# Shaping a minibinder for a bacterial DUF7660 domain-containing protein

The target is a bacterial DUF7660 domain-containing protein: MNELNKKVQEIETREDFLCFMRMLINDINNNKWENNTLLNYLEGIEGWVDDMDGYFKNIKDFDALGKIENNQLDWKILAKIFLAATIYE

The starting binder is: GLEELTRARKELVRKLENGELTEEEGFRQVVALLRALRAELRALEAAEEPDEAAIAEVRDNIKKLRVAGSKIIYKKIFGVDVQ

Predicted starting complex, target first:
């Protein structure tokens, strides 16, 4: 999890995202996720996307907020969705 | 039921705001209660004749708990303190 936290902040490209996703896939085999069923994980995705502007406001990531407001994503925002979905309700 | 969940949310928010819980205690209680609230929301939304007032109340509980627990939850997900 700590390694994932560092990697997610470094994502800029499609290849960075794929590298991160390989790490995330390995993480489920080595760590207990709060959202450890397919249903709970999908609900975590929905919950985070529903409320993630609050997170980006708190960390003052106004670039991400601007993208979200314009119905846009980037590889970093997408990776943060998948990481948050391991826990978020 | 919904009345019990609302009471639990108010009490948990009070404990969080007053610093009565460790980070681990707060994390576990926030996640558990959000899961219960979202399960209630799904049940209400699946009803043949949805109770819109109850749905609105559950959504309000979820929003308030997400706000109150945000510092703990964001730290657990991303490992950084948020303001």
């Amino acid at each position: 999890m700590n390694e994932l936290n560092k990697k997610v902040q470094e994502i800029e490209t499609r290849e960075d995202f794929l590298c991160f996703m390989r790490m995330l896939i390995n993480d489920i085999n080595n760590n207990k996720w709060e959202n450890n069923t397919l249903l709970n994980y999908l609900e975590g995705i929905e919950g985070w996307v529903d409320d993630m502007d609050g997170y980006f406001k708190n960390i003052k990531d106004f670039d991400a907020l601007g993208k979200i407001e314009n119905n846009q994503l980037d590889w970093k925002i997408l990776a943060k969705i998948f990481l948050a979905a391991t826990i978020y309700e | 039921g919904l009345e019990e969940l609302t009471r639990a949310r108010k009490e948990l928010v009070r404990k969080l705001e007053n610093g009565e819980l460790t980070e681990e205690e707060g994390f576990r209680q926030v996640v558990a209660l959000l899961r219960a609230l979202r399960a209630e929301l799904r049940a209400l939304e699946a009803a043949e004749e949805p109770d819109e007032a109850a749905i609105a109340e559950v959504r309000d509980n979820i929003k308030k708990l997400r706000v109150a627990g945000s510092k703990i939850i964001y730290k657990k997900i991303f490992g950084v303190d948020v303001q």

Every structure and outcome described here is computed, and none has been measured.

## Helix 3 and the target's nonpolar patch

What follows from S to M at position 70 and I to F at position 73, both in the binder's helix 3?

The variant scores above the starting design, and both substitutions carry forward. Binder I73 rests against target Y88, whereas F73 reaches target I87 too, so the broader ring may cover this nonpolar spot better. Binder M70 grazes target N58, where serine has no lasting contact. Neither substitution can be credited alone.

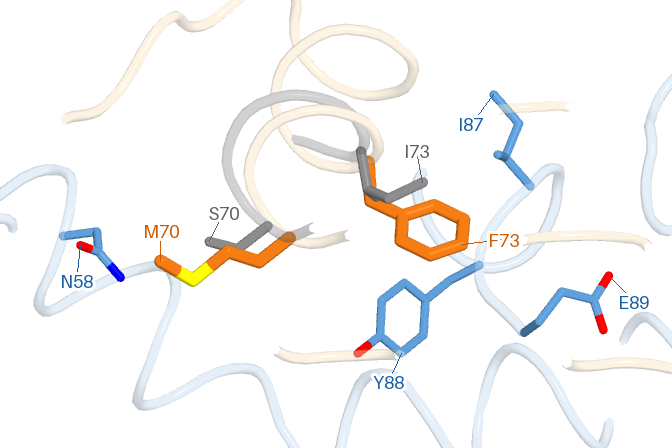
I to F at position 73 and S to M at position 70, with old side chains gray, new ones orange, and target N58, I87, Y88 and E89 blue. The close-ups each come from a single predicted structure, whose polar contacts are dashed; only those that persist from model to model count as bonds in the text.

How does helix 3 respond to K to L at position 63, M to Q at position 70 and F to Y at position 78?

This variant scores below the best design so far. Leucine gives up the salt bridges from binder K63 to target D50 and D51, a plausible cost. Binder Y78 gains hydrogen bonds to target W48 and the K80 backbone but loses touch with A84. Binder Q70, like methionine, only brushes target N58.

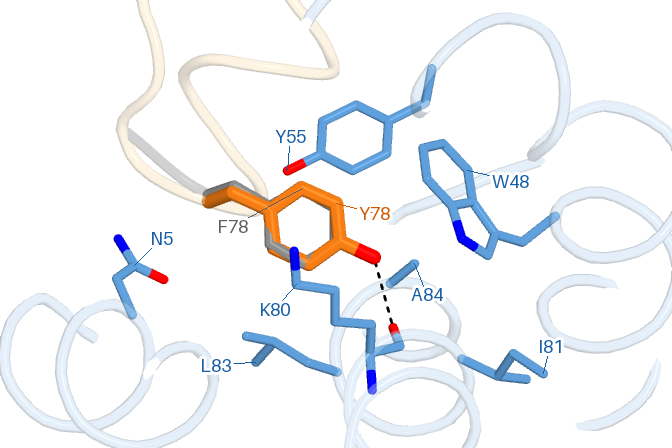
F to Y at position 78, near target W48, Y55, K80 and A84.

What about F to N at position 73 with F to D at position 78?

The pair scores far below the best design so far. Binder N73 hardly reaches target I87 and Y88. Binder D78 forms a salt bridge with target K80 and a hydrogen bond with Y55, but abandons the ring's packing against target W48, L83 and A84. The new polar bonds apparently cannot repay the lost nonpolar contact.

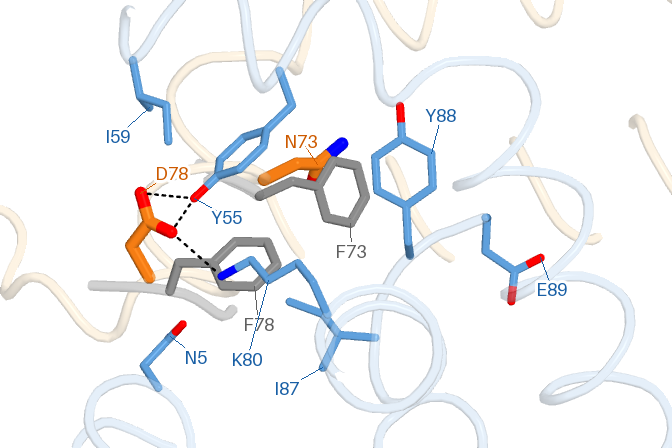
F to D at position 78 and F to N at position 73, with target Y55, K80, I87 and Y88.

## The acidic surface and the region around target Y88

How does R to E at position 38, in helix 2, fare alongside F to N at position 73?

It scores far below the best design so far, and the binder cannot be placed reliably on the target. Binder R38 normally forms salt bridges with target E43 and E46, which would probably repel a glutamate. The binder also loses its F73 ring, so charge may be only part of the cause.

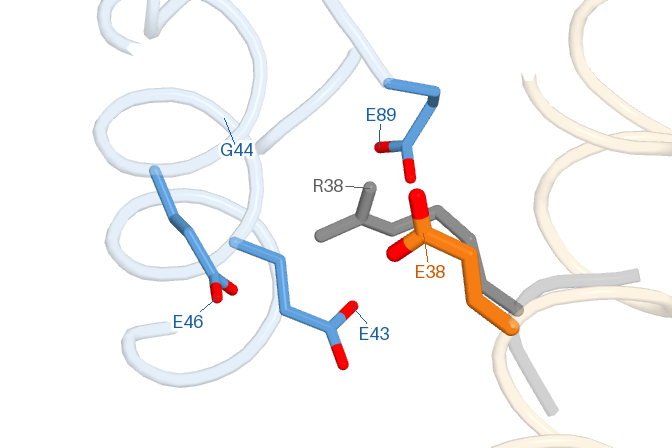
R to E at position 38, near target E43, E46 and E89.

Suppose helix 3 takes F to T at position 73 and Y to W at position 74. What happens?

The result scores far below the best design so far. The small binder T73 keeps target Y88 but loses I87. Binder W74 still lies against target W48, Y55 and N58, and adds G54, yet lacks tyrosine's hydrogen bond to the target Y55 backbone. Either loss could matter.

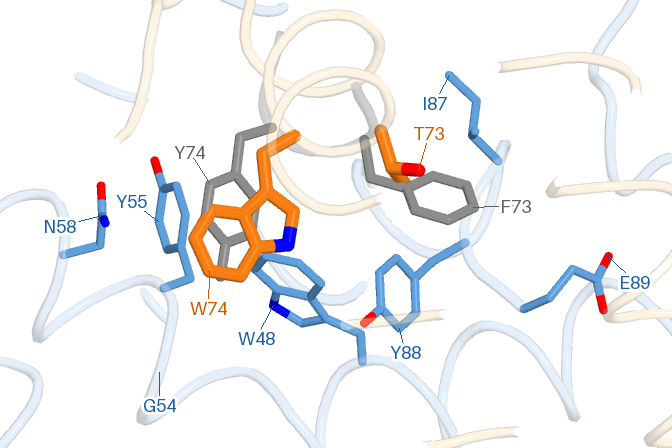
Y to W at position 74 and F to T at position 73, with target W48, Y55, I87 and Y88.

Where do R to T at position 66 and F to M at position 73 leave the design?

They score far below the best design so far, with no dependable model of the complex. From helix 3, binder R66 pairs with target D51, leans on Y88 and hydrogen bonds to the E89 backbone. Short, uncharged threonine is unlikely to do all that, and methionine may cover target I87 and Y88 less well than a ring.

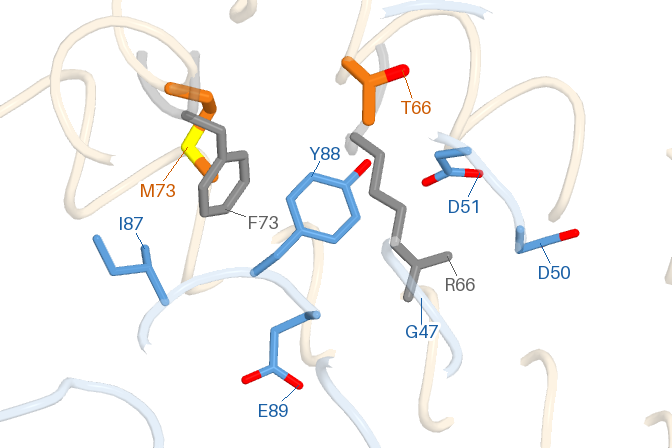
R to T at position 66 and F to M at position 73, with target D51, I87, Y88 and E89.

What is the effect of M to H at position 70 and I to Q at position 77?

The variant scores far below the best design so far. Binder I77, in helix 3, nestles among target L83, A84, I87 and Y88. Glutamine makes hydrogen bonds to target T86 and nearby backbone but stops packing against L83 and Y88, and burying its amide may be costly. Binder H70 trades a light touch on target N58 for a hydrogen bond to D51.

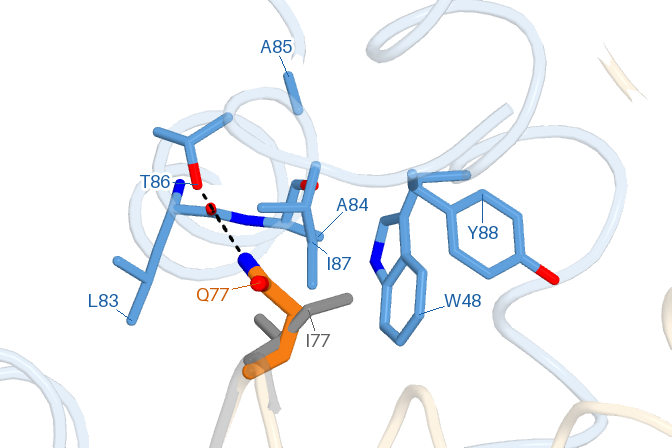
I to Q at position 77, among target L83, A84, T86, I87 and Y88.

How do R to K at position 35 and I to V at position 77 compare?

Although chemically conservative, they score far below the best design so far. Valine is a carbon smaller and no longer reaches target Y88. In helix 2, binder R35 hydrogen bonds to target N35 and the E34 backbone and forms a salt bridge with E89. Lysine exchanges those bonds for a salt bridge with target E34. Keeping charge and nonpolar character thus appears insufficient when shape changes.

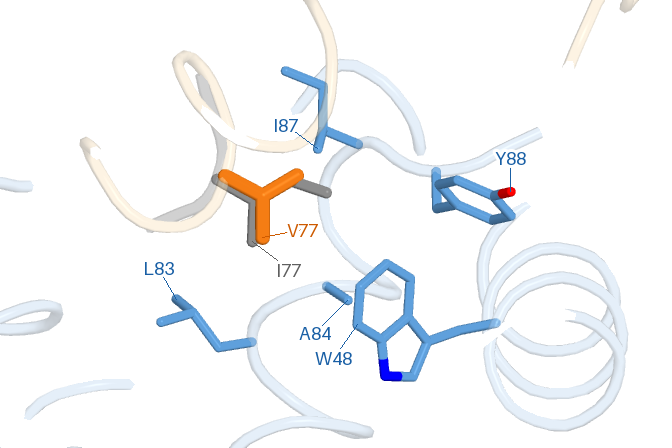
I to V at position 77, beside target L83, A84, I87 and Y88.

What if helix 2 receives R to V at position 35 and R to L at position 38?

The design then scores below the best design so far. Binder V35 skims target E89 and binder L38 rests against it, but the arginines' salt bridges to target E43, E46 and E89 disappear. Nonpolar side chains offer this acidic surface no countercharge, which probably explains the drop.

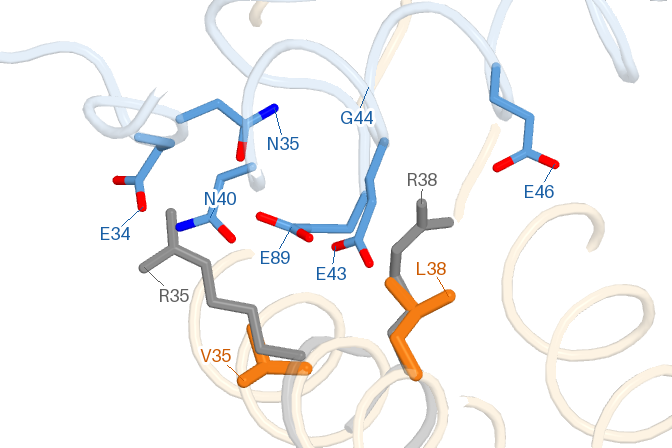
R to L at position 38 and R to V at position 35, with target E34, E43, E46 and E89.

And R to K at position 35 together with R to I at position 66?

This combination scores far below the best design so far. Its placement is too uncertain to show new contacts. Isoleucine cannot reproduce the salt bridge from binder R66 to target D51, and lysine may again miss the hydrogen bonds of binder R35, but their effects cannot be separated.

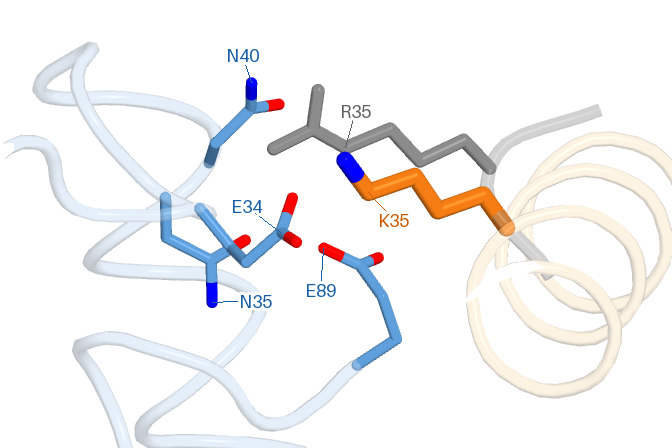
R to K at position 35, near target E34, N35, N40 and E89.

## Helix 2 and the target's loops

What comes of V to K at position 31 and E to L at position 45, both in helix 2?

The variant scores above the best design so far, and both substitutions are kept. Binder V31 only grazes target E34 and E89. Lysine reaches further, forming a salt bridge with target E89 and hydrogen bonds to N35 and the I87 backbone, a likely source of the gain. Binder L45 has no persistent target contact, though removing a negative charge could also help against an acidic surface.

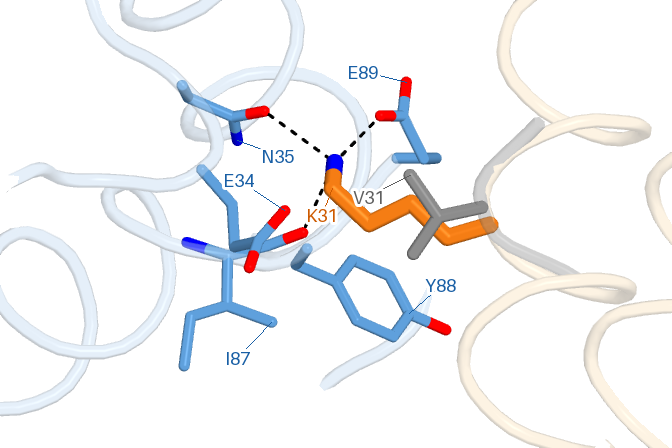
V to K at position 31, with target E34, N35, I87 and E89.

How does this design take F to L at position 27 and R to E at position 35?

It scores below the best design so far. Binder F27 lies against target E34 and I87, which leucine scarcely reaches. Binder E35 puts a negative charge beside target E89, where arginine makes a salt bridge. Looser packing and repulsion may both contribute.

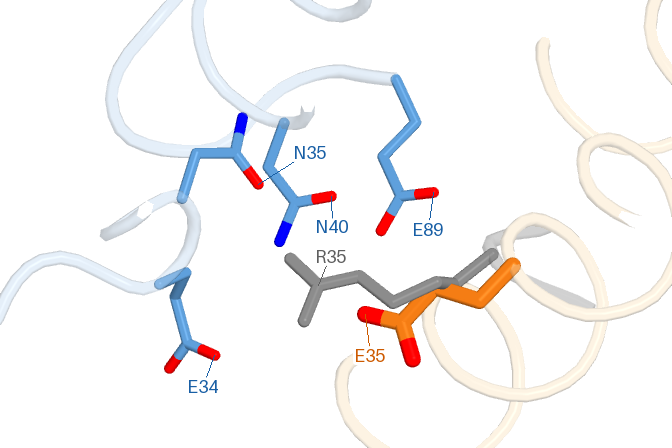
R to E at position 35, near target E34, N35 and E89.

What about R to H at position 35 with A to K at position 54?

These substitutions score above the best design so far and are adopted. Binder H35 loses arginine's bonds to target E34 and N35, and holds target E89 through a backbone hydrogen bond instead of a salt bridge. Binder K54, in helix 3, makes no regular target contact. Elsewhere, binder K63 gains salt bridges to target D50 and D51, which may help, but contacts at the substituted positions do not explain the gain.

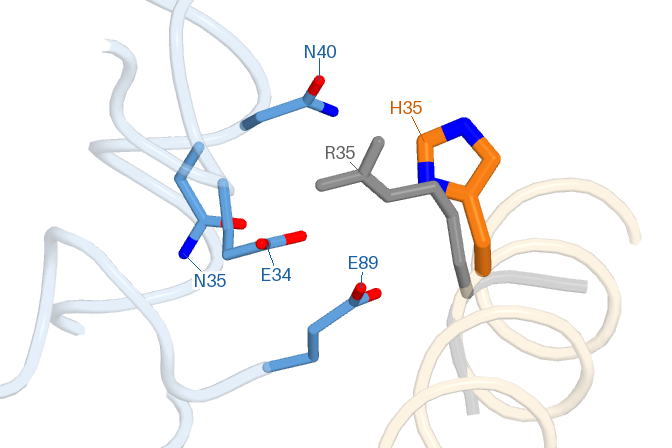
R to H at position 35, near target E34, N35 and E89.

What happens with H to R at position 35, V to I at position 67 and G to A at position 69?

Together they score above the best design so far, and all carry forward. Binder R35 recovers its hydrogen bonds to target E34 and N35 and its salt bridge with E89. Binder positions 67 and 69 have no consistent target contact before or after, though alanine may steady helix 3, since it favors helices more than glycine does. Arginine's own share is therefore unknown.

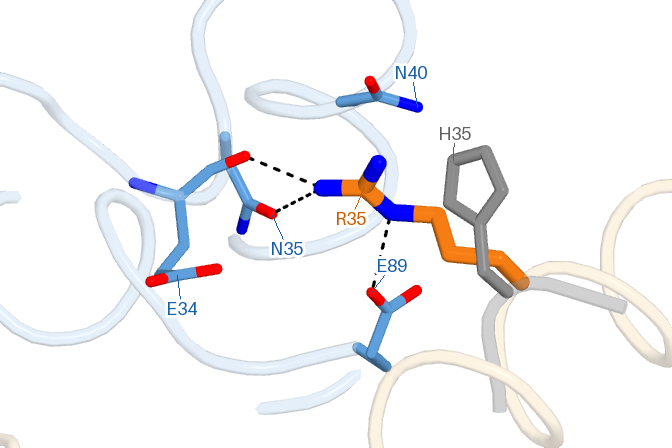
H to R at position 35, near target E34, N35 and E89.

## Across both interface helices

How do L to E at position 34, R to E at position 42 and F to W at position 78 fare?

They score far below the best design so far, and no trustworthy bound arrangement emerges. Binder L34 normally touches target E89, and binder R42 pairs with target E43, so both new glutamates would face like charges. Tryptophan may also crowd the site of binder F78 among target W48, Y55 and L83.

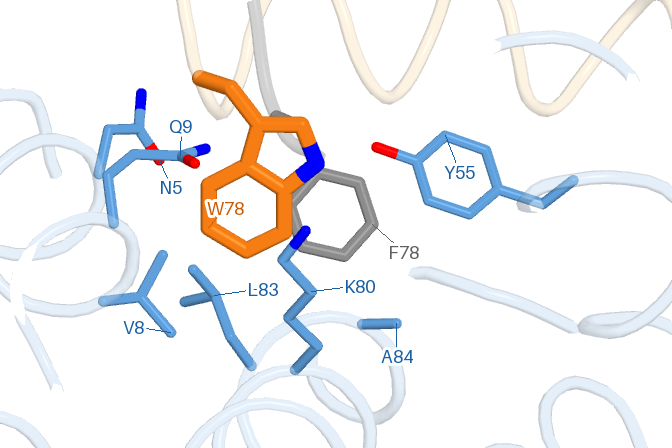
F to W at position 78, with target Y55, K80, L83 and A84.

What results from K to V at position 31 and M to E at position 70?

The variant scores far below the best design so far. Valine still touches target E89 but forfeits lysine's salt bridge and hydrogen bonds, consistent with the earlier gain when binder K31 is introduced. Binder E70 only brushes target N58, as methionine does, though its charge may be unwelcome near target D51.

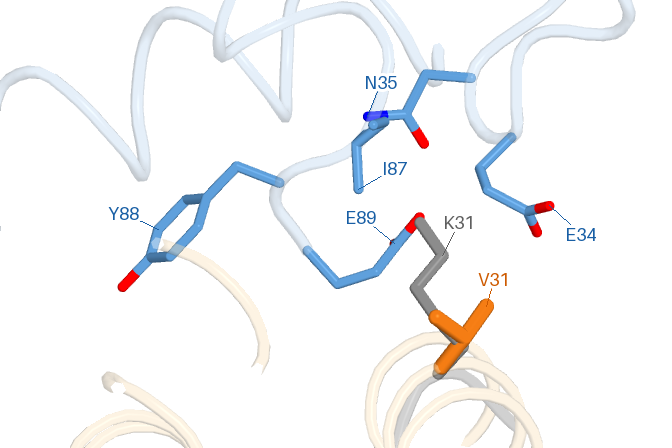
K to V at position 31, with target E34, N35, I87 and E89.

Where do F to L at position 27, R to H at position 38 and F to Y at position 73 land?

They score far below the best design so far. Binder L27 loses target E34 and only grazes I87. Binder H38 stays against target E43 but lacks arginine's salt bridge to E46. Binder Y73 preserves the packing against target I87 and Y88, so the other substitutions seem the likelier causes.

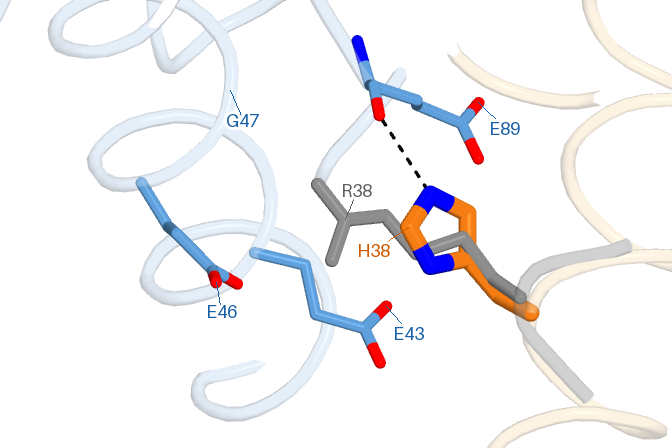
R to H at position 38, near target E43, E46 and E89.

What is the outcome of R to L at position 35 and I to L at position 77?

This pair scores far below the best design so far. Binder L35 touches target E89 without arginine's polar bonds. Binder L77 gains target W48 but loses L83 and Y88, while binder F78 loses target A84. Leucine's different branching may fit poorly here, although position 35 could account for much of the drop.

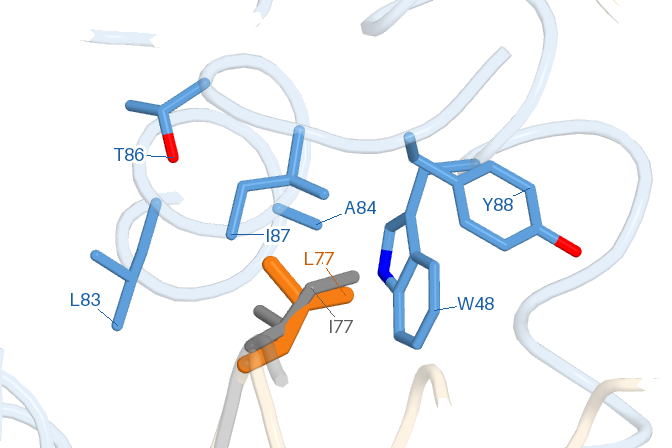
I to L at position 77, among target W48, L83, A84, I87 and Y88.

## The whole interface

The best design overall scores far above the start and has a confidently predicted interface. It carries V to K at position 31, E to L at 45, A to K at 54, V to I at 67, G to A at 69, S to M at 70 and I to F at 73.

Its sequence is: GLEELTRARKELVRKLENGELTEEEGFRQVKALLRALRAELRALLAAEEPDEAKIAEVRDNIKKLRIAAMKIFYKKIFGVDVQ

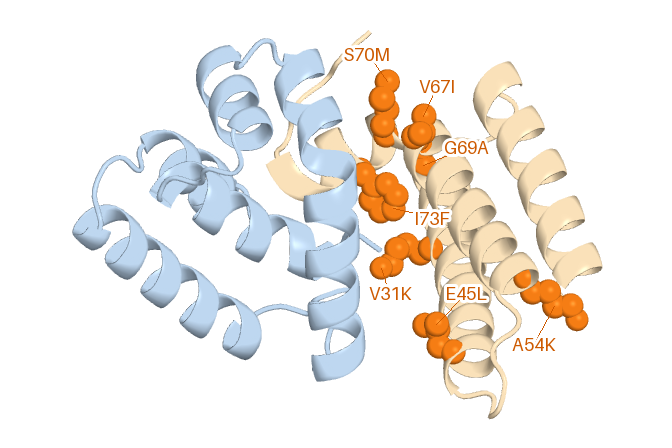
The final complex, with the target pale blue, the binder pale orange, and side chains that differ from the start as orange spheres.

The predictions favor long, positive side chains facing the target's acids: binder K31 at target E89, binder R38 and R42 at target E46 and E43, and binder K63 and R66 at target D50 and D51. Arginine also suits binder position 35, though histidine appears there in an improved variant.

They also favor closely fitted nonpolar and aromatic side chains: binder F27 at target I87, binder F73 and I77 over target I87 and Y88, and binder Y74 and F78 against target W48 and Y55. Because the substitutions come in groups, each preference is an inference. On that evidence, avoid acidic or nonpolar replacements for the positive residues, small or polar side chains at binder positions 73, 77 and 78, and even modest changes to the shape of binder I77.